The starting design was a 79-residue minibinder with four helices and a short strand, set against an arginine--tRNA ligase sequence, possibly a single domain, from a Nitrosopumilales archaeon.

Target: MKDDEVQLIAHQVAVGTLRYEMIKPDLDKIITFDLIKSLSLEGDTAPYIQYTYARAARILEKAGFSPNFDSSFDLLNNEFEAGLIKTIGLFDIQVKDTANNLSPKVIAKYCYNLAVSFNAFYEHVRVLDSGDEPLVNARLCLVSSFKSTLGKALNLLGIPSPERM

Starting design: MKKARKKAKKILKKIKKLKKKGKLAQALALGFLYSAALILAFGEPPEDDIPKFEVPKEDMEEFLKDPKNIDDLFDEMLN

Structure prediction before any mutation:
Amino acid sequence: MKDDEVQLIAHQVAVGTLRYEMIKPDLDKIITFDLIKSLSLEGDTAPYIQYTYARAARILEKAGFSPNFDSSFDLLNNEFEAGLIKTIGLFDIQVKDTANNLSPKVIAKYCYNLAVSFNAFYEHVRVLDSGDEPLVNARLCLVSSFKSTLGKALNLLGIPSPERM
Amino acid sequence: MKKARKKAKKILKKIKKLKKKGKLAQALALGFLYSAALILAFGEPPEDDIPKFEVPKEDMEEFLKDPKNIDDLFDEMLN
């Protein structure tokens, strides 16, 4: 990784972590920050969510082509695929709830839940498994939909979405 | 290696100085920039004990309103 790239990503991660940790304790006037915990790549942290975004970006990069969205999601029958599709589908409701309640914590929790759902999918489903091109394409459409949705949610929070981490 | 360790000690000294001056938002922001850079560059968190920060939310919000504030700290850390 080039030094310039490390510096850019460090800035993105620091900004993301600061904003995310301020949003989580919605009502507190004094926020206790634990730098090591807040920068963990595991748990309810901005780096965890940002890393998950970059993981999706890397899968799409490795595929080397844009998936055809005319394909049927009916091929996506796995429980982890279904869970991820459902969580993506909740985005519009979460945005409405945030606007009505004036609470960015709703979107922050959604970002975390979406990242957890994607990582569960990632750990149990092979996206680029050659040998079933329609299934590979459907799974890449799902990954692309996840990336787009998480990117929009992070943008609402002012949190950068790094393409690489 | 020796240059990186000297720079790290310099940044830690600055973080502690900002804390003593009551500039907690700046100290916290610099701590995150430094720690994130170390994790990304070396895969390891900082070895030094950086204590928990208690920062008024309003101070942190004001600091973050202008992106130049954190950008300036980042430029200072790199130089």
């Amino acid at each position: 990784m080039k030094d310039d790239e490390v510096q850019l990503i460090a800035h993105q991660v620091a900004v993301g972590t600061l904003r995310y940790e301020m949003i989580k304790p919605d009502l507190d006037k004094i926020i206790t920050f634990d730098l090591i915990k807040s920068l963990s790549l595991e748990g309810d942290t901005a780096p965890y969510i940002q890393y998950t975004y970059a993981r999706a970006a890397r899968i799409l990069e490795k595929a080397g082509f844009s998936p055809n969205f005319d394909s049927s999601f009916d091929l996506l029958n796995n429980e982890f695929e279904a869970g991820l599709i459902k969580t993506i589908g909740l985005f519009d409701i979460q945005v409405k709830d945030t606007a009505n309640n004036l609470s960015p914590k709703v979107i922050a929790k959604y970002c975390y839940n979406l990242a957890v759902s994607f990582n569960a999918f990632y750990e149990h489903v092979r996206v680029l498994d050659s040998g079933d091109e329609p299934l590979v394409n459907a799974r890449l459409c799902l990954v692309s939909s996840f990336k787009s949705t998480l990117g929009k949610a992070l943008n609402l929070l002012g949190i950068p979405s790094p393409e690489r981490m | 290696m020796k240059k990186a360790r000297k720079k790290a000690k310099k940044i830690l000294k600055k973080i502690k100085k900002l804390k003593k001056k009551g500039k907690l938002a700046q100290a916290l922001a610099l701590g995150f920039l430094y720690s994130a850079a170390l994790i990304l560059a070396f895969g390891e968190p900082p070895e030094d004990d950086i204590p928990k920060f208690e920062v008024p939310k309003e101070d942190m919000e004001e600091f973050l309103k202008d992106p130049k504030n954190i950008d300036d700290l980042f430029d200072e850390m790199l130089n």

The binder's second helix lay along a largely hydrophobic face, with its Phe32 nestled among target residues including Leu18, Phe33 and Leu35. Binder Phe53, Val55 and Lys57 paired backbone to backbone with target Phe33, Ile31 and Lys29. The third helix reached target Met22, and the fourth met target Gln7 and His11.

All structures, and all verdicts on whether binding rose, fell or held, were computed rather than measured. Each candidate was made from and compared with the parent sequence, meaning the best design at that point.

## Candidate 1: Met60Trp

Met60Trp made the modelled interaction far weaker. The methionine, in the binder's third helix, had rested against target Met22, whereas the tryptophan variant could not be placed reliably. A rigid indole may be too bulky here, though there were no dependable contacts to confirm that. The starting design remained the parent sequence.

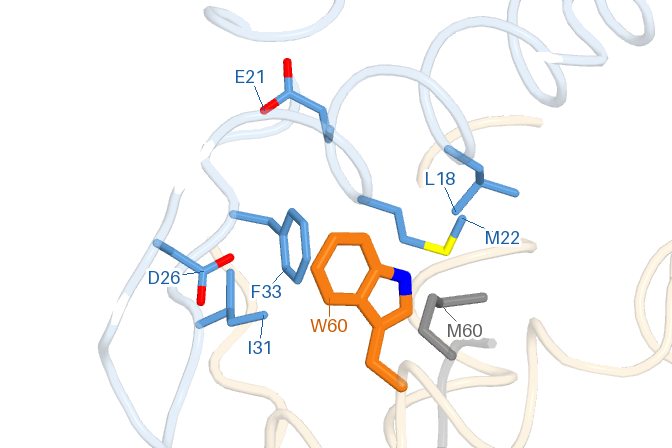
Met60Trp near target Leu18, Met22 and Phe33, with the old side chain gray, the new one orange and target residues blue. The close-ups each come from a single predicted structure, whose polar contacts are dashed; the text follows the consensus of the predictions, so the two can differ.

## Candidate 2: Ser35Val

With Ser35Val in the second helix, predicted binding improved. Serine had only grazed target Leu35 and Leu39, while valine settled against both, and binder Pro45 gained contact with target Ile36. A nonpolar branch probably suited these leucines better than a small hydroxyl did. The substitution was carried forward.

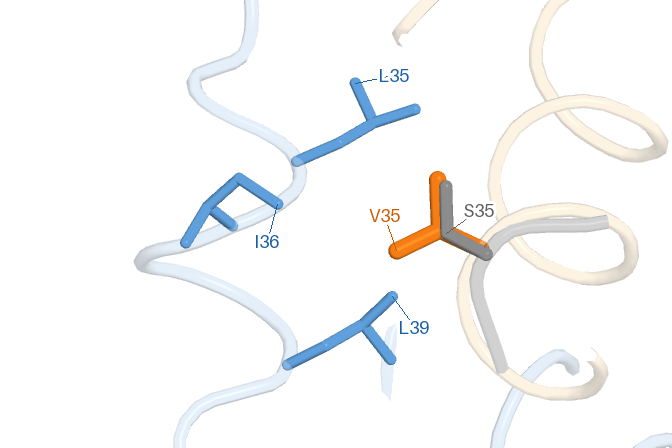
Ser35Val beside target Leu35, Ile36 and Leu39.

## Candidate 3: Val35Glu

Val35Glu, at the same position, lowered predicted affinity. Glutamate kept contact with target Leu39 but lost Leu35, and binder Pro45 left target Ile36. Gains elsewhere, including a salt bridge from binder Lys52 to target Asp34, did not compensate. A charge among leucines was the likely cost, and valine stayed.

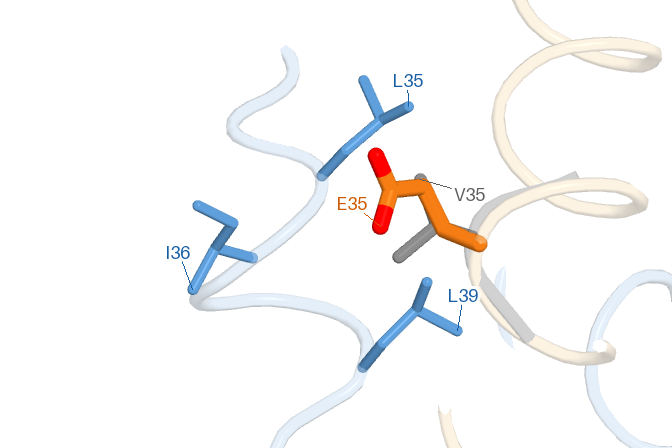
Val35Glu beside target Leu35, Ile36 and Leu39.

## Candidate 4: Phe32Tyr

Phe32Tyr was computed to be favorable. This second-helix ring kept its seat among target Ala14, Thr17, Leu18, Phe33, Leu35, Ser38 and Leu39, and its new hydroxyl hydrogen-bonded to that serine. Finding a polar partner while preserving the ring's packing plausibly explained the gain, although binder Ala36 lost contact with target Val13. Tyr32 entered the parent sequence.

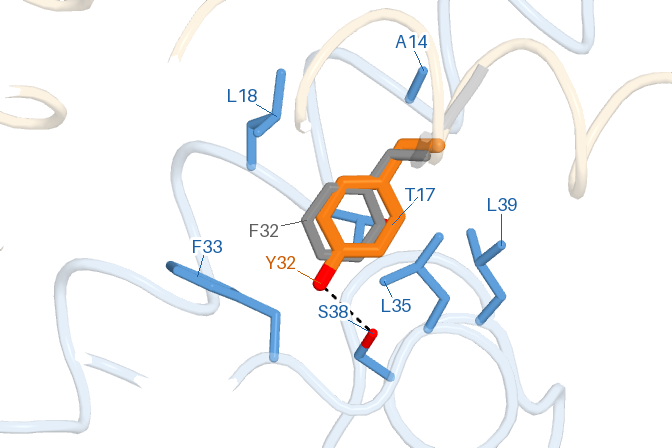
Phe32Tyr among target Leu18, Phe33, Leu35 and Ser38.

## Candidate 5: Lys57Pro

Lys57Pro gave a far poorer predicted binder and was dropped. At the start of the third helix, lysine had made a backbone hydrogen bond with target Lys29 and leaned on target Ile31. Proline merely brushed target Met22 and Ile30, and binder Met60 lost target Phe33. Having no amide hydrogen and little backbone freedom, proline probably disrupted the end of the strand pairing.

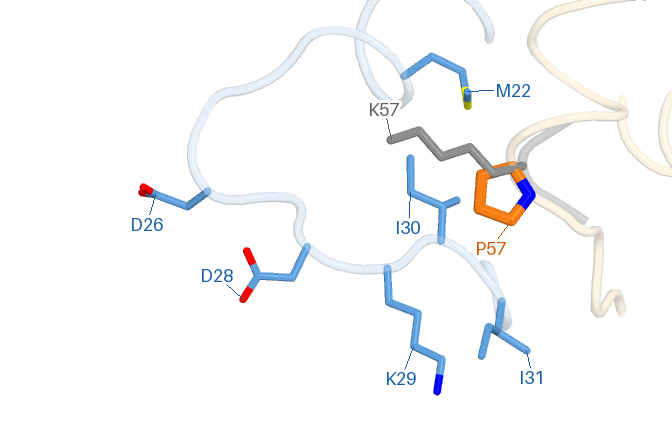
Lys57Pro near target Met22, Lys29, Ile30 and Ile31.

## Candidate 6: Leu28Thr, Ala37Tyr, Leu38His

Together, Leu28Thr, Ala37Tyr and Leu38His in the second helix strengthened the modelled interaction. Where alanine had scarcely reached target Val6 and Ala10, Tyr37 lay against both and hydrogen-bonded to target Asp3. Binder Thr28 kept target Phe33 but gave up Leu18, and position 38 had no lasting contact before or after.

Elsewhere, binder Lys7 and Lys52 formed salt bridges with target Asp3 and Asp34, respectively, and binder Met60 reached target Leu18, while some other packing was lost. The tyrosine's longer reach is an attractive explanation, but its contribution was not isolated. All three substitutions were carried forward.

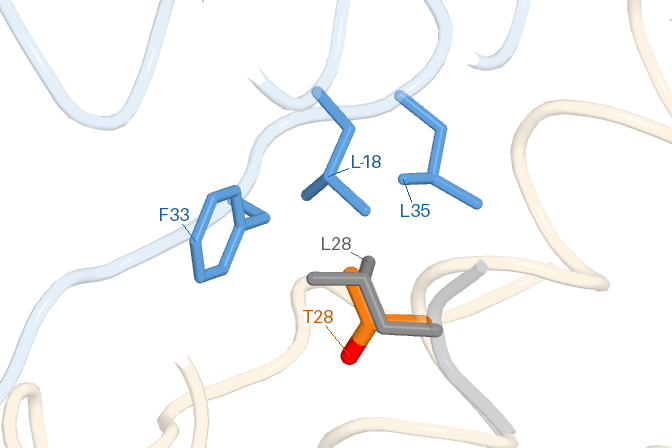
Leu28Thr near target Leu18, Phe33 and Leu35.

## Candidate 7: Val35Ile, Lys57Arg, Lys68Asp

Predicted binding was essentially unchanged by Val35Ile, Lys57Arg and Lys68Asp. Isoleucine covered target Leu35, Ile36 and Leu39 as valine had, and binder position 68 stayed off the interface. Arginine preserved the backbone pairing with target Lys29 and added hydrogen bonds to the target backbone at Met22, Asp26 and Asp28. The contacts did not explain why these brought no net benefit. The parent sequence was retained.

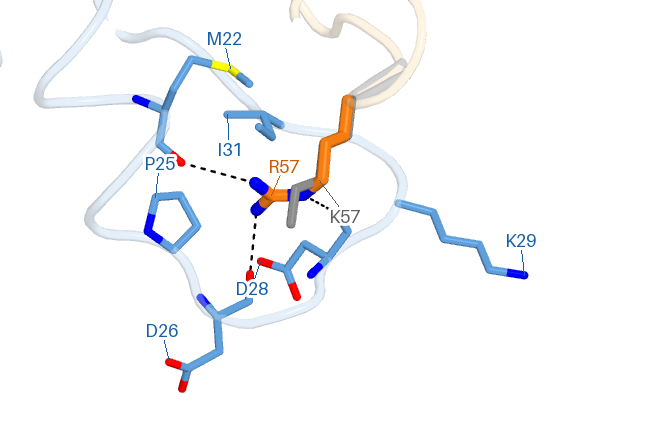
Lys57Arg near target Met22, Asp26, Asp28 and Lys29.

## Candidate 8: Lys52Phe, Pro56Ser, Ile70Val

Lys52Phe, Pro56Ser and Ile70Val left predicted affinity about level and were not kept. In the binder's loop, Phe52 held on to target Thr32 but lost Asp34 and the salt bridge. Binder Ser56 skimmed target Lys29 and Ile30 as proline had, while the shorter Val70 drew back from target Val15. The salt bridge appeared dispensable, perhaps because water competes for such charges.

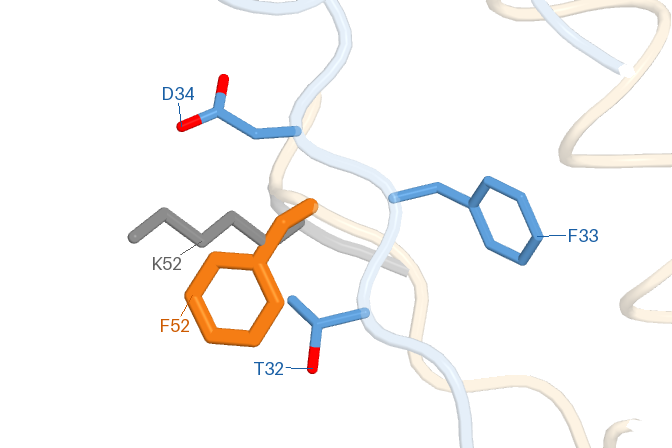
Lys52Phe beside target Thr32, Phe33 and Asp34.

## Candidate 9: Pro67Ser

Pro67Ser was computed to be neutral. Both proline and serine at this fourth-helix position made only glancing contact with target Arg19, so there was probably little to gain or lose. The parent sequence kept proline.

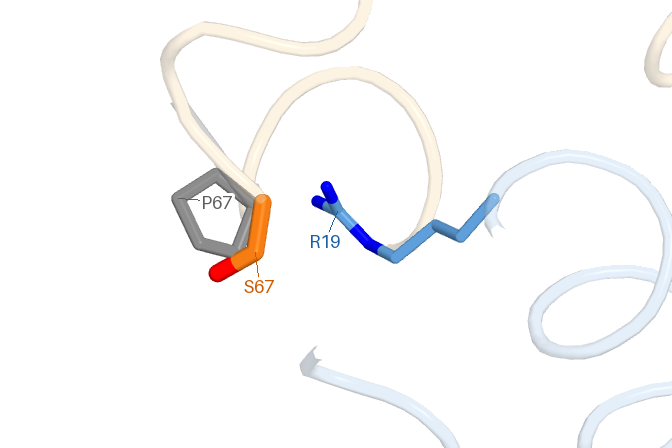
Pro67Ser near target Arg19.

## Candidate 10: Tyr32Phe, Val55Ile, Phe74Tyr

Combining Tyr32Phe, Val55Ile and Phe74Tyr produced a comparable predicted binder, which was not adopted. Binder Phe32 lost target Ser38 and Leu39, while Ile55 and Tyr74 kept their predecessors' contacts. The links to target Asp3 disappeared, but binder Glu54 and Asp75 gained hydrogen bonds to target Thr32 and His11, respectively. Since tyrosine at 32 had helped on its own, other changes may have offset its removal.

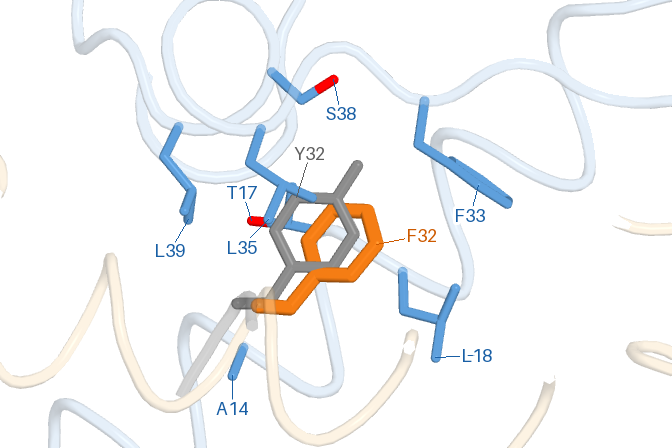
Tyr32Phe among target Leu18, Phe33, Ser38 and Leu39.

## Candidate 11: Glu54Thr, Glu61Ile, Asp75His

The modelled interaction held steady with Glu54Thr, Glu61Ile and Asp75His. On the binder strand, threonine replaced packing against target Thr32 with a hydrogen bond. Binder position 61 remained at the fringe of target Met22, and position 75 lost a faint contact with target His11. These looked like minor exchanges at the rim, and none was kept.

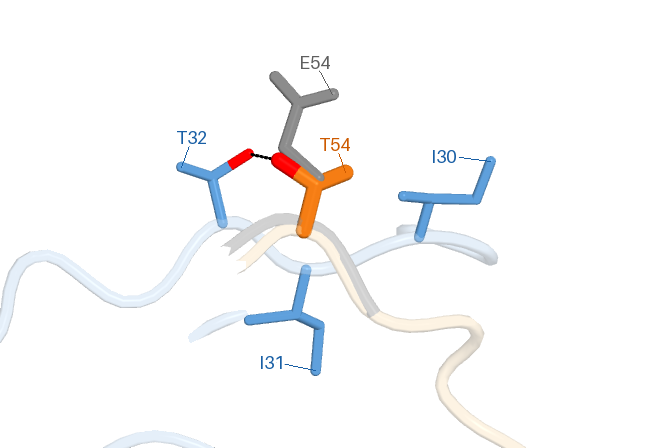
Glu54Thr opposite target Ile30, Ile31 and Thr32.

## Candidate 12: Glu61Leu, Ile70Leu, Phe74Thr

Glu61Leu, Ile70Leu and Phe74Thr reduced predicted binding and were set aside. Both leucines added contact, at binder position 61 with target Met22 and at 70 with target His11. However, binder Phe74 had spanned target His11, Ala14 and Val15, and threonine reached only the histidine. The salt bridge to target Asp3 and the hydrogen bond to target Arg19 also went. Losing the fourth helix's broad aromatic surface is a plausible cause, though that substitution was not tested alone.

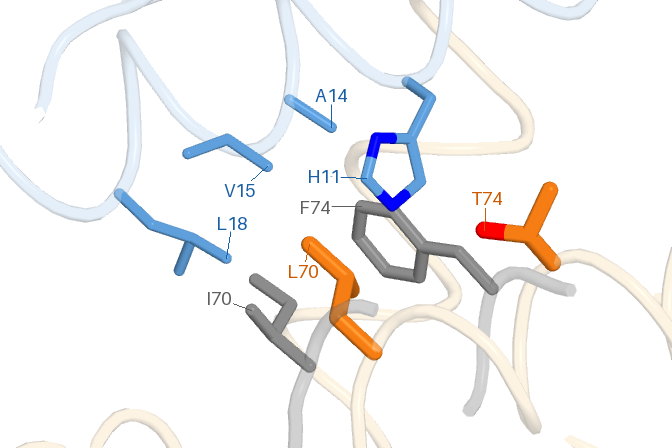
Ile70Leu and Phe74Thr facing target His11, Ala14, Val15 and Leu18.

## Candidate 13: Tyr37Phe, Lys52Phe, Asp71His

After Tyr37Phe, Lys52Phe and Asp71His, predicted affinity was much the same. Binder Phe37 still covered target Val6 and Ala10, without the hydrogen bond to Asp3. The salt bridges to target Asp3 and Asp34 were lost, as was the hydrogen bond from binder position 71 to target His11. That tolerance suggested these polar links contributed little overall. The parent sequence stood.

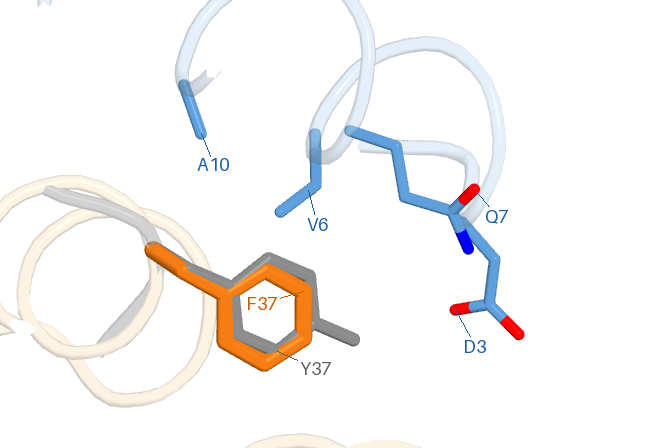
Tyr37Phe beside target Asp3, Val6, Gln7 and Ala10.

## Candidate 14: Leu78Val

Leu78Val made no appreciable difference to predicted binding. Leucine, near the binder's C-terminus, had rested on target Gln7, which the shorter valine hardly reached. This contact seemed to matter little, and leucine stayed.

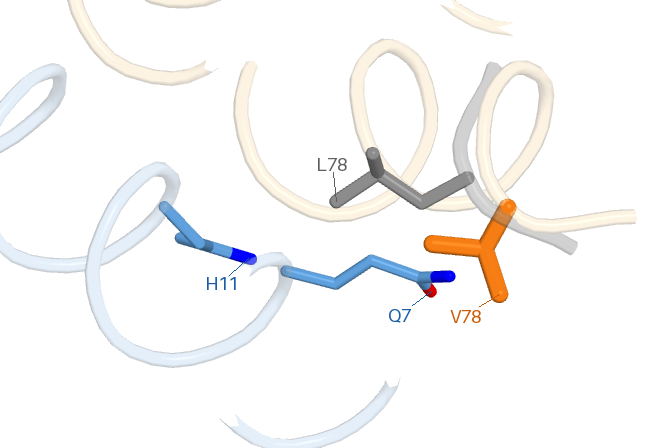
Leu78Val near target Gln7 and His11.

## Candidate 15: Leu40Tyr, Lys52Leu, Leu78Val

As a set, Leu40Tyr, Lys52Leu and Leu78Val were computed to be neutral. On the second helix, tyrosine kept target Ile9 and traded Ala10 for Val13 and Met165. Binder Leu52 lay against target Thr32 and Asp34 without a salt bridge, and Val78 this time maintained contact with target Gln7. Binder Tyr32 lost its packing against target Ser38. Contact was apparently redistributed without net gain, and the set was not kept.

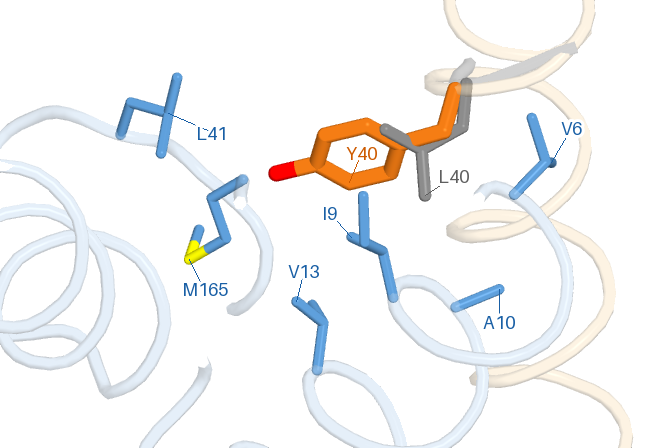
Leu40Tyr near target Ile9, Ala10, Val13 and Met165.

## Candidate 16: Met60Arg

With Met60Arg, predicted affinity was far lower. Methionine had fitted among target Leu18, Met22 and Phe33. Of these, arginine kept only Met22, though it hydrogen-bonded to the target backbone there and at Leu27. The hydrogen bond to target Ser38 and the salt bridge to target Asp34 were also lost. Taken with the tryptophan result, this suggested a hydrophobic site intolerant of charge or extra bulk. Methionine was retained.

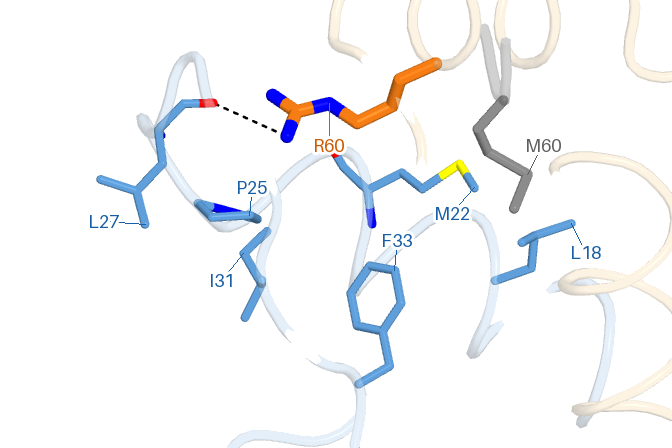
Met60Arg among target Leu18, Met22, Leu27 and Phe33.

## Candidate 17: Val55Ile

On its own, Val55Ile left the modelled interaction about as strong as before. Both residues paired with the backbone of target Ile31 and touched target Phe33. Both are also beta-branched and suit a strand, which probably made them interchangeable. The parent sequence kept valine.

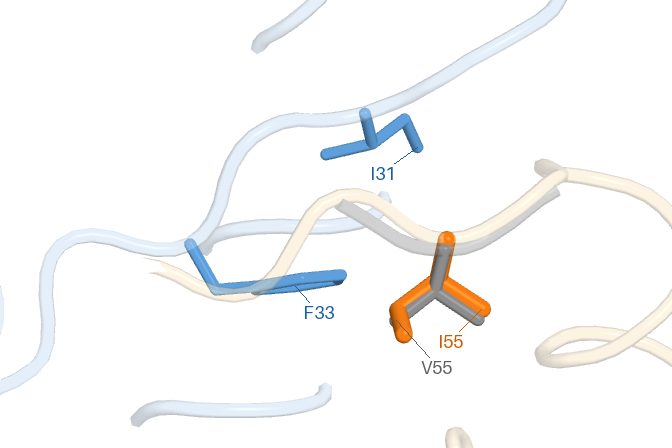
Val55Ile opposite target Ile31 and Phe33.

## Candidate 18: Leu78Ser

Leu78Ser yielded a similar predicted binder and was not carried forward. Serine exchanged leucine's packing against target Gln7 for a hydrogen bond to it. As with valine, the result pointed to a permissive position at the end of the fourth helix.

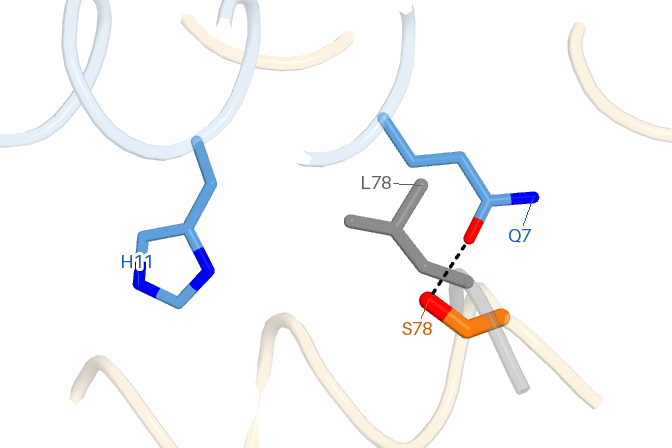
Leu78Ser near target Gln7 and His11.

## The final design and the target's preferences

The best design overall was candidate 6, a far better predicted binder than the start, with a confidently modelled interface. It carried Leu28Thr, Phe32Tyr, Ser35Val, Ala37Tyr and Leu38His, all in the second helix.

Final design: MKKARKKAKKILKKIKKLKKKGKLAQATALGYLYVAYHILAFGEPPEDDIPKFEVPKEDMEEFLKDPKNIDDLFDEMLN

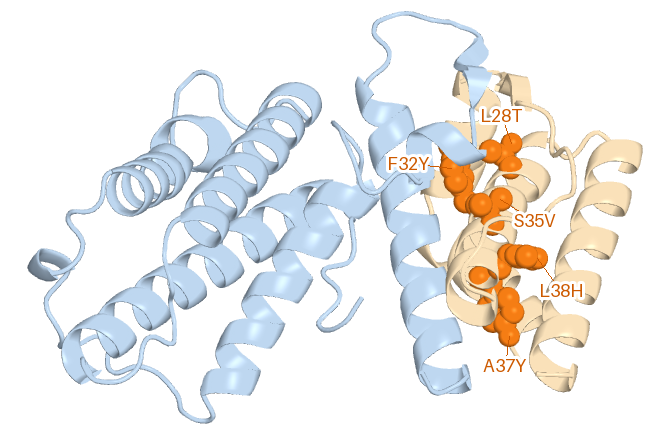
The final complex, with the target pale blue, the binder pale orange and side chains that differ from the start as orange spheres.

The predictions favored a hydrophobic core beside a paired strand. On the binder's second helix, that meant an aromatic ring at 32, with tyrosine preferred in the direct comparison and able to bond to target Ser38. Position 35 suited a branched nonpolar residue against target Leu35 and Leu39. A ring at 37 over target Val6 and Ala10, and another at 74 over target His11, Ala14 and Val15, also appeared useful, though that evidence came from combined substitutions. Position 60 favored slender, uncharged methionine among target Leu18, Met22 and Phe33. Binder positions 53, 55 and 57 supplied the backbone pairing, with either valine or isoleucine serving at 55.

Binder positions 52, 67 and 78 tolerated change, and peripheral polar contacts often came and went with little predicted effect. The predictions argued against glutamate at 35 and, less certainly, a small polar residue at 74. They weighed most heavily against proline at 57 and tryptophan or arginine at 60.